Substitutions in a minibinder directed at an Algimonas HPt domain-containing protein

A tryptophan, with its broad aromatic ring, was the most distinctive residue of the site on the target, an HPt domain-containing protein from Algimonas. It lay on a largely helical surface of mixed nonpolar and polar side chains, with acidic residues at both ends. An 80-residue minibinder against this site was varied by a script, with each candidate made from, and compared with, the best design so far. All structures were predicted, and every binding outcome was computed from them rather than measured.

Target sequence: MSERQIDFDHLNKYVGGDVALTREIFGLFVHQTEMWGRGLDPASDDDVWESVTHSLKGSAKAVGAVNLATLCEAAEALVGDKRRMGARDVAVQNIEFAIEQIRTEIQRWEHAQSLKDLRGE

Starting binder sequence: NELKKYAEEVFEDFIKTMERLSKILKKLIKKLKELEEKGASEEEIEKTKRRVRFVFDLMVDKGKGQIRVLRALIKALEKQ

Folding the sequences together gives this model.
């Protein structure tokens, strides 16, 4: 069984009960993971790498994706003398896997909302 | 030239994201005003206020992140 990647209790404190708003927030998150994912290049200049990973961390926090935020924070530090060979490649791989898990959870959430719509709920 | 292409994509995304979040925020503020005028329950008003704050904070945070990336990309392009 996969661990939940989205902290729905956290998110629902702010948007709970508004399905349309929640759907908008998830849509923005998915789009941002595509945008920042294209910029996750281990060969990037330090400032670019740090800025992209920092922005992805912010996106993760907005939806309560704590594991992704932790991975982004660790990746953000891989600059200067801490930029070890291969470390950024591993960070990208872990971040991409975490993003896919979150996207799957969002799809499951959307499917559950569709079932509620069919039942008139 | 891939760096320049990505910078253009980030800039366009910044504009689109700010427009989308602005529309959401405007709708929530309008809803809050309507609820207050109608004398809606304190619970409903408070929930709507929390949604307004959340979207506003999200807009600020995402805008800062996109600008930060753009600054870094422009600086990197100046080194080429």
């Amino acid at each position: 069984m996969s661990e939940r990647q989205i902290d729905f209790d956290h998110l629902n404190k702010y948007v709970g009960g508004d399905v349309a708003l929640t759907r908008e927030i998830f849509g923005l998150f998915v789009h941002q993971t595509e945008m920042w994912g294209r910029g996750l290049d281990p060969a990037s200049d330090d400032d670019v790498w740090e800025s992209v990973t920092h922005s992805l961390k912010g996106s993760a926090k907005a939806v309560g994706a704590v594991n992704l935020a932790t991975l982004c924070e660790a990746a953000e530090a891989l600059v200067g003398d801490k930029r070890r060979m291969g470390a950024r490649d591993v960070a990208v791989q872990n971040i991409e896997f975490a993003i896919e898990q979150i996207r799957t959870e969002i799809q499951r959430w959307e499917h559950a909302q569709s079932l509620k719509d069919l039942r008139g709920e | 030239n891939e760096l320049k292409k990505y910078a253009e994509e980030v800039f366009e995304d910044f504009i689109k994201t700010m427009e989308r979040l602005s529309k959401i925020l405007k709708k929530l503020i309008k809803k809050l005003k309507e609820l207050e005028e109608k004398g809606a329950s304190e619970e409903e008003i408070e929930k709507t206020k929390r949604r307004v704050r959340f979207v506003f904070d999200l807009m600020v945070d995402k805008g800062k992140g996109q600008i930060r990336v753009l600054r870094a990309l422009i600086k990197a392009l100046e080194k080429q």

In the starting model, two binder helices covered the site. Val10 from the first helix and Gln66 and Val69 from the second surrounded target Trp36. Toward one end, binder Phe54 rested against target Tyr14, Val15 and Ile25. At the other, binder Lys75 and Lys79 formed salt bridges with target Asp47 and Asp45, respectively.

1. With E9Y in the first helix and L73F in the second, binding to the target was predicted to be compromised. Binder Glu9 had formed a salt bridge with target Arg38, whereas the uncharged tyrosine only lay against Arg38 and Met35. Binder Phe73 met target Val48 as the leucine had. Nearby, binder Tyr6 stopped packing against target Met35, and binder Asp13 settled against target His31. The lost charge pair may have mattered, but the substitutions were not separated.

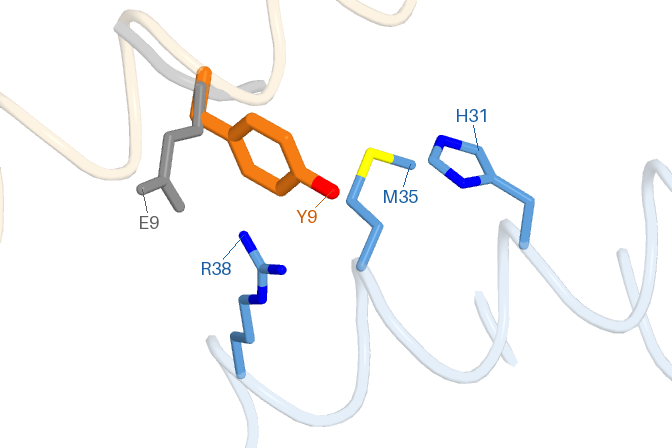
E9Y beside target His31, Met35 and Arg38, with the old side chain in gray, the new one in orange and target residues in blue. The close-ups each come from a single predicted structure, whose polar contacts are dashed; the text follows the consensus of the predictions, so the two can differ.

2. With Q66L and K79N engineered into the second helix, the target was expected to find the binder a looser partner. Gln66 had rested on target Trp36 and Lys79 had paired with target Asp45, but neither replacement held a stable contact. The backbone hydrogen bond from binder Gly65 to target Ser55 also disappeared, as did the contact of binder Val69 with target Val52. A new contact between binder Thr17 and target Leu28 apparently did not compensate.

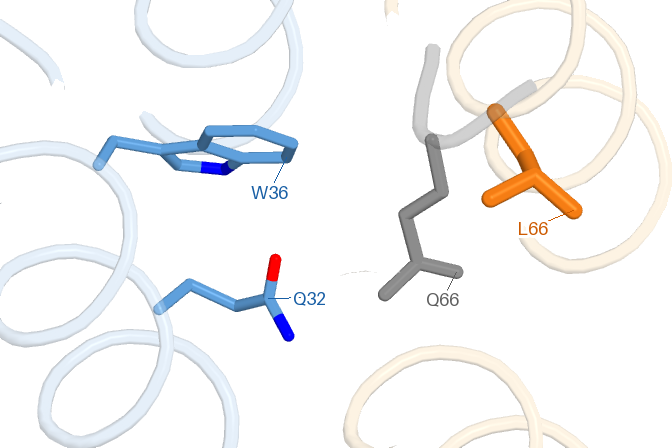
Q66L shown with target Gln32 and Trp36.

3. The R51L variant's predicted affinity for the target decreased. Arg51, in the binder's second helix, had hydrogen-bonded to the backbone of Gly16 in a target loop and lain along target Asp18 and Leu21. Leucine instead met target Tyr14, Val15 and Leu21, while binder Tyr6 lost its packing against target Met35. Added nonpolar contact seemed a poor exchange for a long, positive hydrogen-bond donor beside an acidic loop.

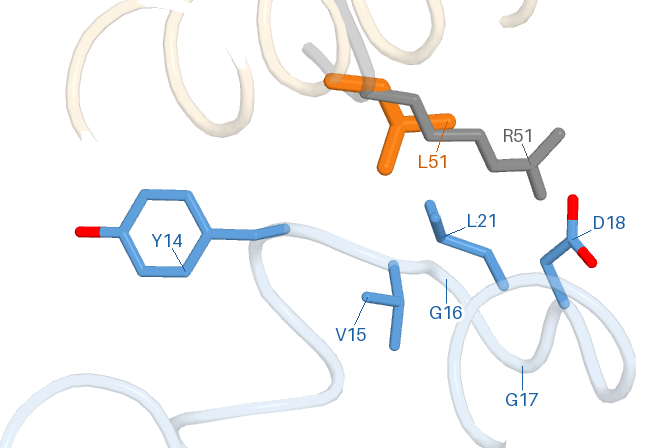
R51L shown with target Tyr14 through Asp18 and Leu21.

4. L28A in the binder's first helix was expected to lower affinity for the target sharply. Binder Leu28 had only grazed target Leu21, yet the alanine variant could not be placed on the target with confidence. So slight a contact did not explain the result. The larger side chain may have supported the binder's own fold.

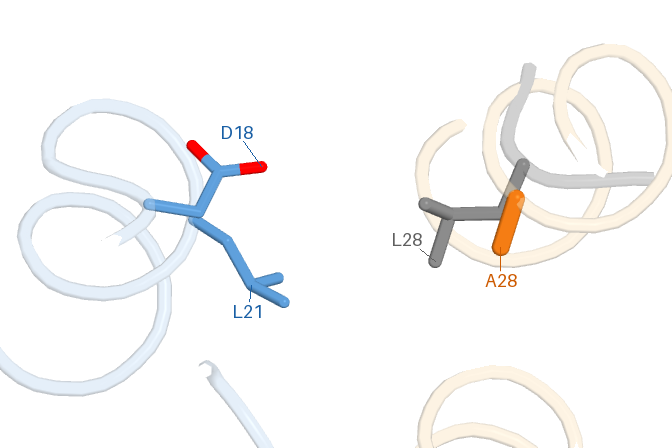
Binder substitution L28A shown with target Asp18 and Leu21.

5. Q66Y, applied to the second helix, yielded a much tighter predicted binder. Tyrosine kept the contact with target Trp36 and added a hydrogen bond to target Gln32, which lost its hydrogen bond to binder Lys62. Binder Asp13 also gained packing against target His31. Tyrosine probably suited this spot because it offered both an aromatic ring for the tryptophan and a hydroxyl for the neighboring amide. This candidate replaced the starting binder as the best design so far.

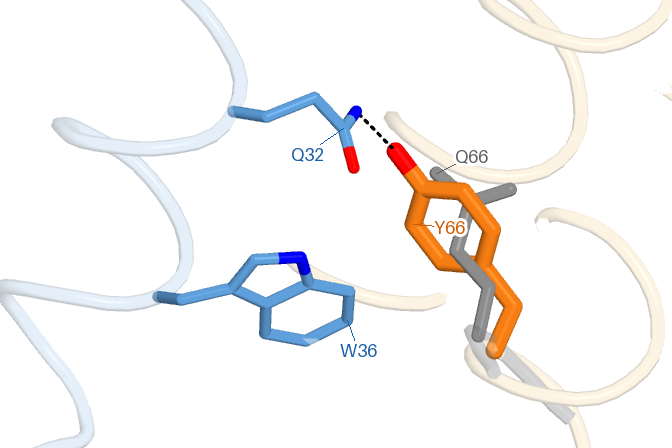
Q66Y shown with target Gln32 and Trp36.

6. With Y66M and A76N in the second helix, binding was predicted to be severely compromised. Methionine still touched target Trp36, but the hydrogen bond to target Gln32 reverted to binder Lys62. Asn76 reached target Asp45 and Val48, which alanine had only brushed, and hydrogen-bonded to target Asp47. Binder Thr17 gained contact with target Leu28, and binder Asp13 lost its packing against target His31. Given candidate 5, removal of the tyrosine was the likelier cause, although a cost from Asn76 could not be excluded.

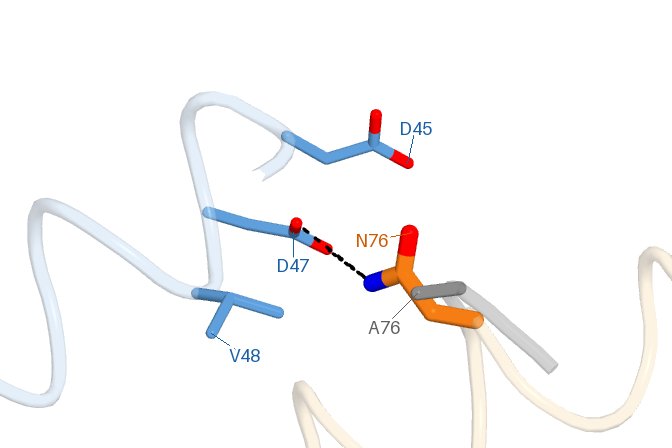
A76N shown with target Asp45, Asp47 and Val48.

7. With R51Y and L73F built into the second helix, the target was expected to find the binder a far looser partner. No reliable arrangement of the complex emerged, so the new contacts were unknown. Arg51 had held the target loop at Gly16 and Asp18, and Leu73 had covered target Val48. Both positions had been altered in earlier unfavorable candidates, and either aromatic ring might have fitted poorly.

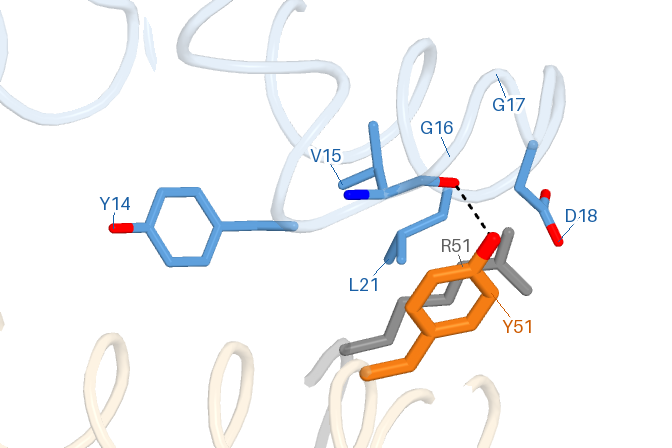
R51Y shown with target Tyr14 through Asp18 and Leu21.

8. The modelled affinity of the variant carrying L21F in the first helix and V69W in the second decreased greatly. Binder Phe21 kept the contact with target Leu28 and added target Glu24. Trp69 retained target Trp36 and Ser51 but lost Val52. Binder Tyr6 and Lys62 no longer packed against target Met35 and Gln32, respectively, and binder Gly65 lost its hydrogen bond to target Ser55. These scattered losses suggested that extra bulk at one or both positions disturbed a close fit.

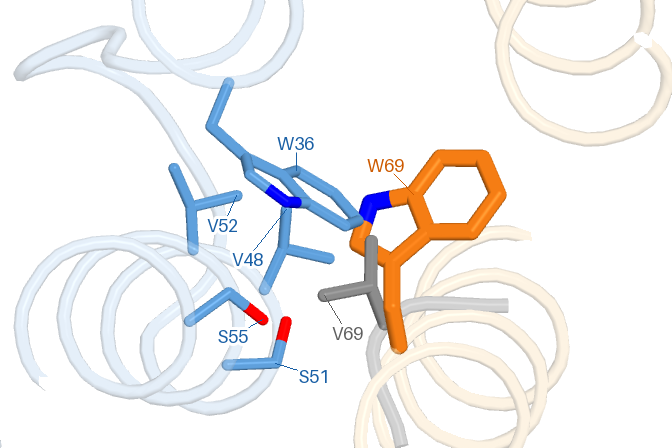
V69W shown with target Trp36, Val48, Ser51, Val52 and Ser55.

9. R20P in the binder was expected to lower affinity substantially. Arg20 had formed a salt bridge with target Glu24, whereas proline made no lasting contact. Proline also lacks the backbone amide hydrogen that a helix uses for its internal bonding, so it may have distorted the first helix as well as removing the charge.

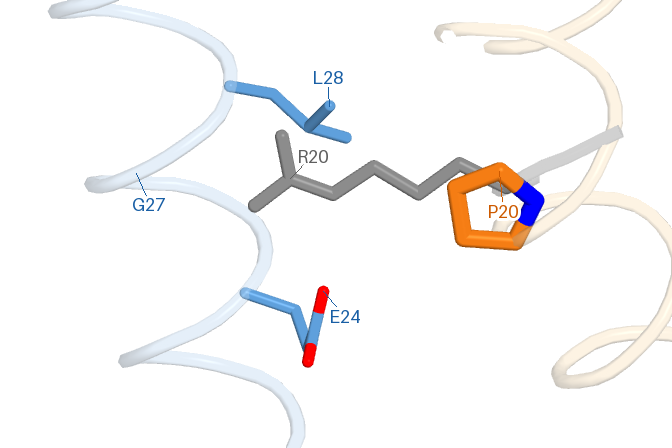
R20P shown with target Glu24, Gly27 and Leu28.

10. G65S and R68N, applied together to the second helix, yielded a tighter predicted binder. Ser65 rested against target Ser55, replacing the glycine's backbone hydrogen bond. Arg68 had paired with target Glu50 and lain on Ser51 and His54, whereas asparagine only skimmed Ser51. Binder Arg20 gained contact with target Leu28. The contacts did not readily explain the gain, although serine may have steadied the helix relative to flexible glycine. Both substitutions were carried forward with Q66Y in the best design so far.

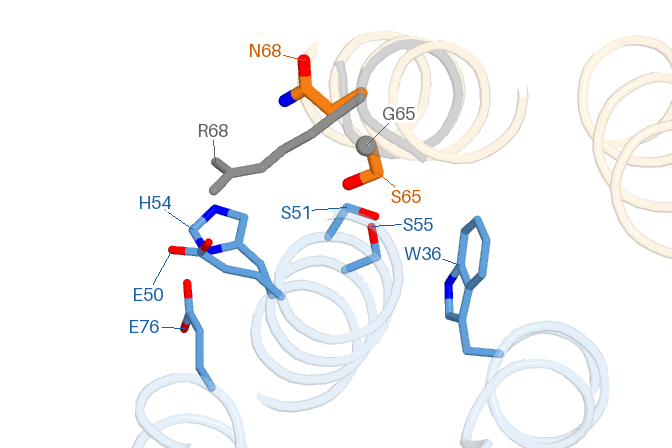
G65S and R68N shown with target residues including Trp36, Glu50, Ser51, His54 and Ser55.

11. With K27R in the first helix, binding was predicted to be essentially untouched. Lys27 had made no consistent contact with the target, and arginine reached target Glu24 to form a salt bridge. Exposed charge pairs often contribute little because water competes for both partners, which may have applied here. The substitution was not kept.

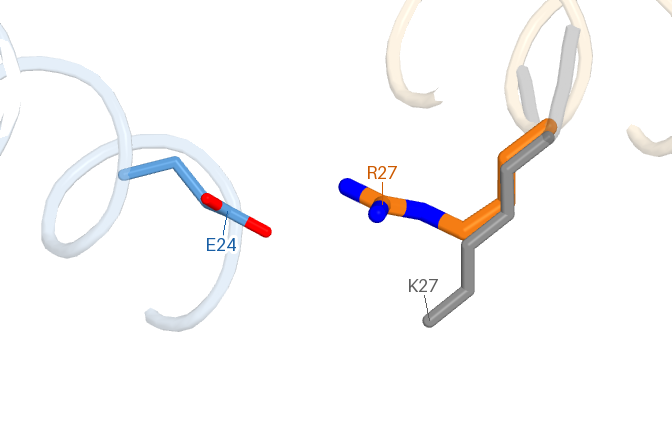
K27R shown with target Glu24.

12. With L28H engineered into the first helix, the target was expected to find the binder a largely unchanged partner. Histidine lightly touched target Asp18 as well as Leu21, and binder Arg20 lost contact with target Leu28. Set beside the alanine of candidate 4, this suggested that binder position 28 needed side-chain volume more than a strictly nonpolar character. Leucine was retained.

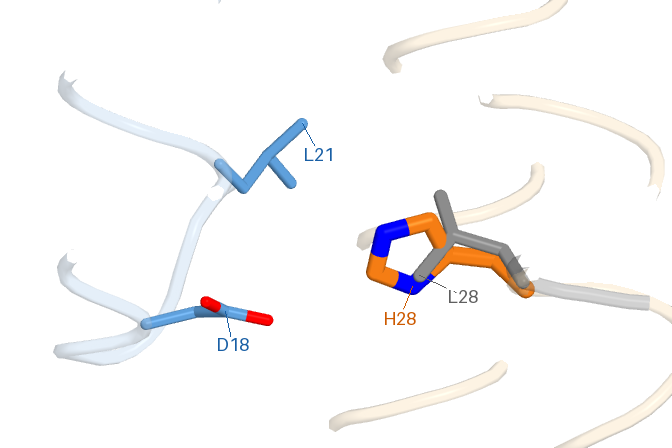
Binder substitution L28H shown with target Asp18 and Leu21.

13. The computed affinity of the variant combining K27R and F54Y was approximately maintained. This time Arg27 found no stable partner, suggesting that its earlier salt bridge was marginal. In the second helix, Tyr54 preserved the phenylalanine's contacts with target Tyr14, Val15 and Ile25 and added a hydrogen bond to the backbone of target Ala62. The shared ring appeared to matter more than the hydroxyl. Neither substitution was adopted.

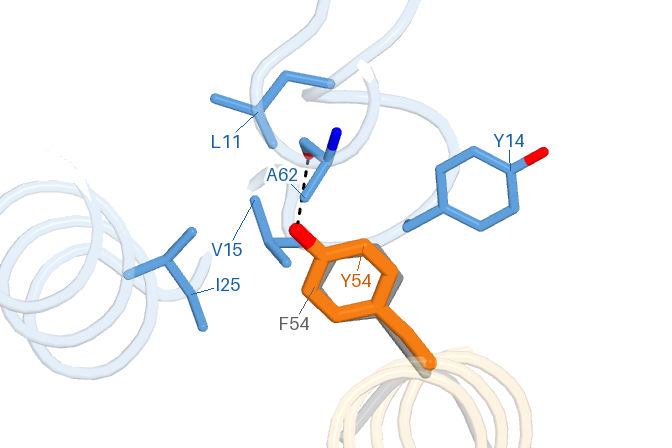
F54Y shown with target Leu11, Tyr14, Val15, Ile25 and Ala62.

14. E9D in the binder's first helix was expected to leave affinity roughly intact. The shorter aspartate preserved the salt bridge with target Arg38 and also packed against it. Binder Tyr6 gained a hydrogen bond to the backbone of target Gly39, while binder Arg20 lost contact with target Leu28. Either acidic side chain seemed adequate opposite the arginine, and glutamate stayed.

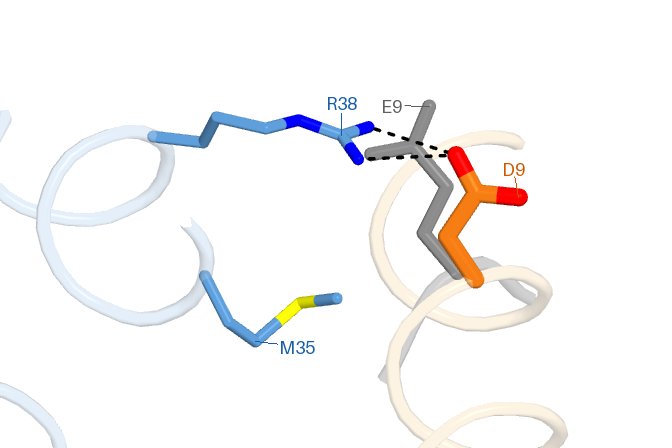
E9D shown with target Met35 and Arg38.

15. N68G, applied to the second helix, yielded a binder predicted to be about equivalent to the best design so far. Glycine, like asparagine, made only glancing contact with target Ser51. The asparagine side chain therefore probably contributed little of its own, and the gain in candidate 10 more plausibly came from adding Ser65, removing Arg68, or both. Asn68 remained in place.

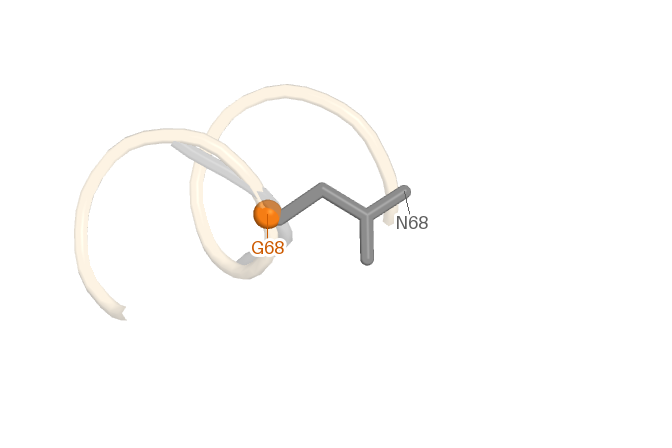
N68G, with no target residue near enough to be drawn.

16. With L28A made in the binder that now carried Ser65, Tyr66 and Asn68, binding was predicted to be severely compromised. Alanine lost the leucine's faint contact with target Leu21, and binder Arg20 no longer lay against target Leu28. The latter change had also accompanied the tolerated histidine, so the contacts did not account for so large an effect. A structural need for bulk at this point in the first helix remained a plausible inference.

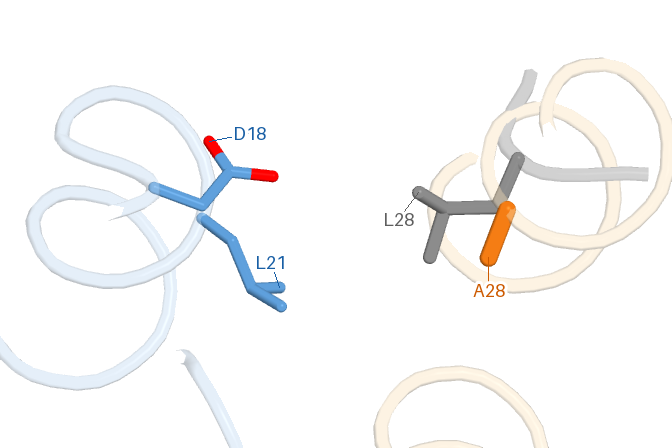
Binder substitution L28A beside target Asp18 and Leu21.

17. With R51L and V69H introduced into the second helix, the target was expected to find the binder a much looser partner. Leu51 touched target Val15 and Leu21 but lacked the arginine's hydrogen bond to Gly16 and salt bridge with Asp18, although binder Lys47 took over bonding to Gly16. His69 kept the valine's contacts and added a hydrogen bond to target Ser51. Binder Val10 lost target Trp36, and binder Tyr6 traded packing against target Met35 for a hydrogen bond to Gly39. R51L had been unfavorable alone, and histidine may have added crowding near the tryptophan. Neither substitution was kept.

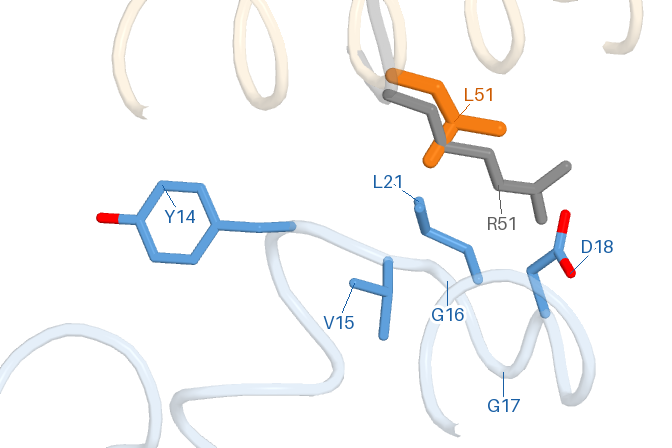
R51L beside target Tyr14 through Asp18 and Leu21.

The best design overall was candidate 10, carrying G65S, Q66Y and R68N. Its interface was modelled with confidence, and it was predicted to bind far better than the starting binder.

Final binder sequence: NELKKYAEEVFEDFIKTMERLSKILKKLIKKLKELEEKGASEEEIEKTKRRVRFVFDLMVDKGKSYINVLRALIKALEKQ

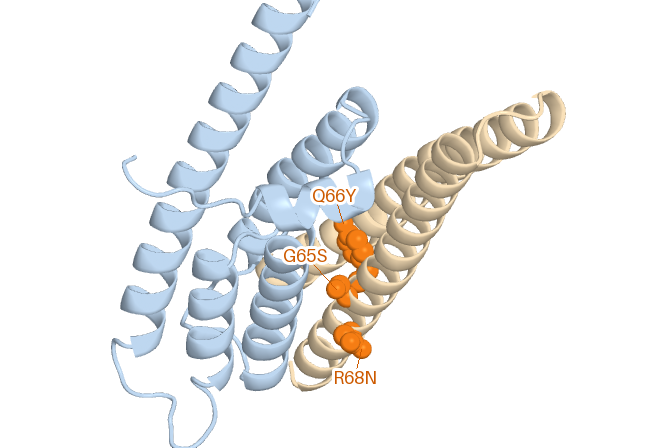
The whole final complex, with the target in pale blue, the binder in pale orange and the side chains changed by G65S, Q66Y and R68N as orange spheres.

The predictions favored a binder that enclosed target Trp36 with compact nonpolar residues, Val10 and Val69, and with a tyrosine at position 66 that also hydrogen-bonded to target Gln32. Beside these, they favored serine at binder position 65 combined with asparagine or glycine at 68. Phenylalanine or tyrosine at binder position 54 suited the patch formed by target Tyr14, Val15 and Ile25. Binder Tyr6, Leu21 and Leu73 extended the packing over target Met35, Leu28 and Val48, respectively, although none was varied alone.

Around this core, the predictions favored complementary charges, most clearly binder Arg51 at the target's Gly16 to Asp18 loop. The best design also kept an acid at position 9 opposite target Arg38, Arg20 opposite target Glu24, and Lys75 and Lys79 opposite target Asp47 and Asp45. The predictions disfavored leucine at binder position 51, proline at 20 and alanine at 28, even though that last position scarcely met the target. On the weaker evidence of paired substitutions, they also disfavored large rings at binder positions 69 and 73.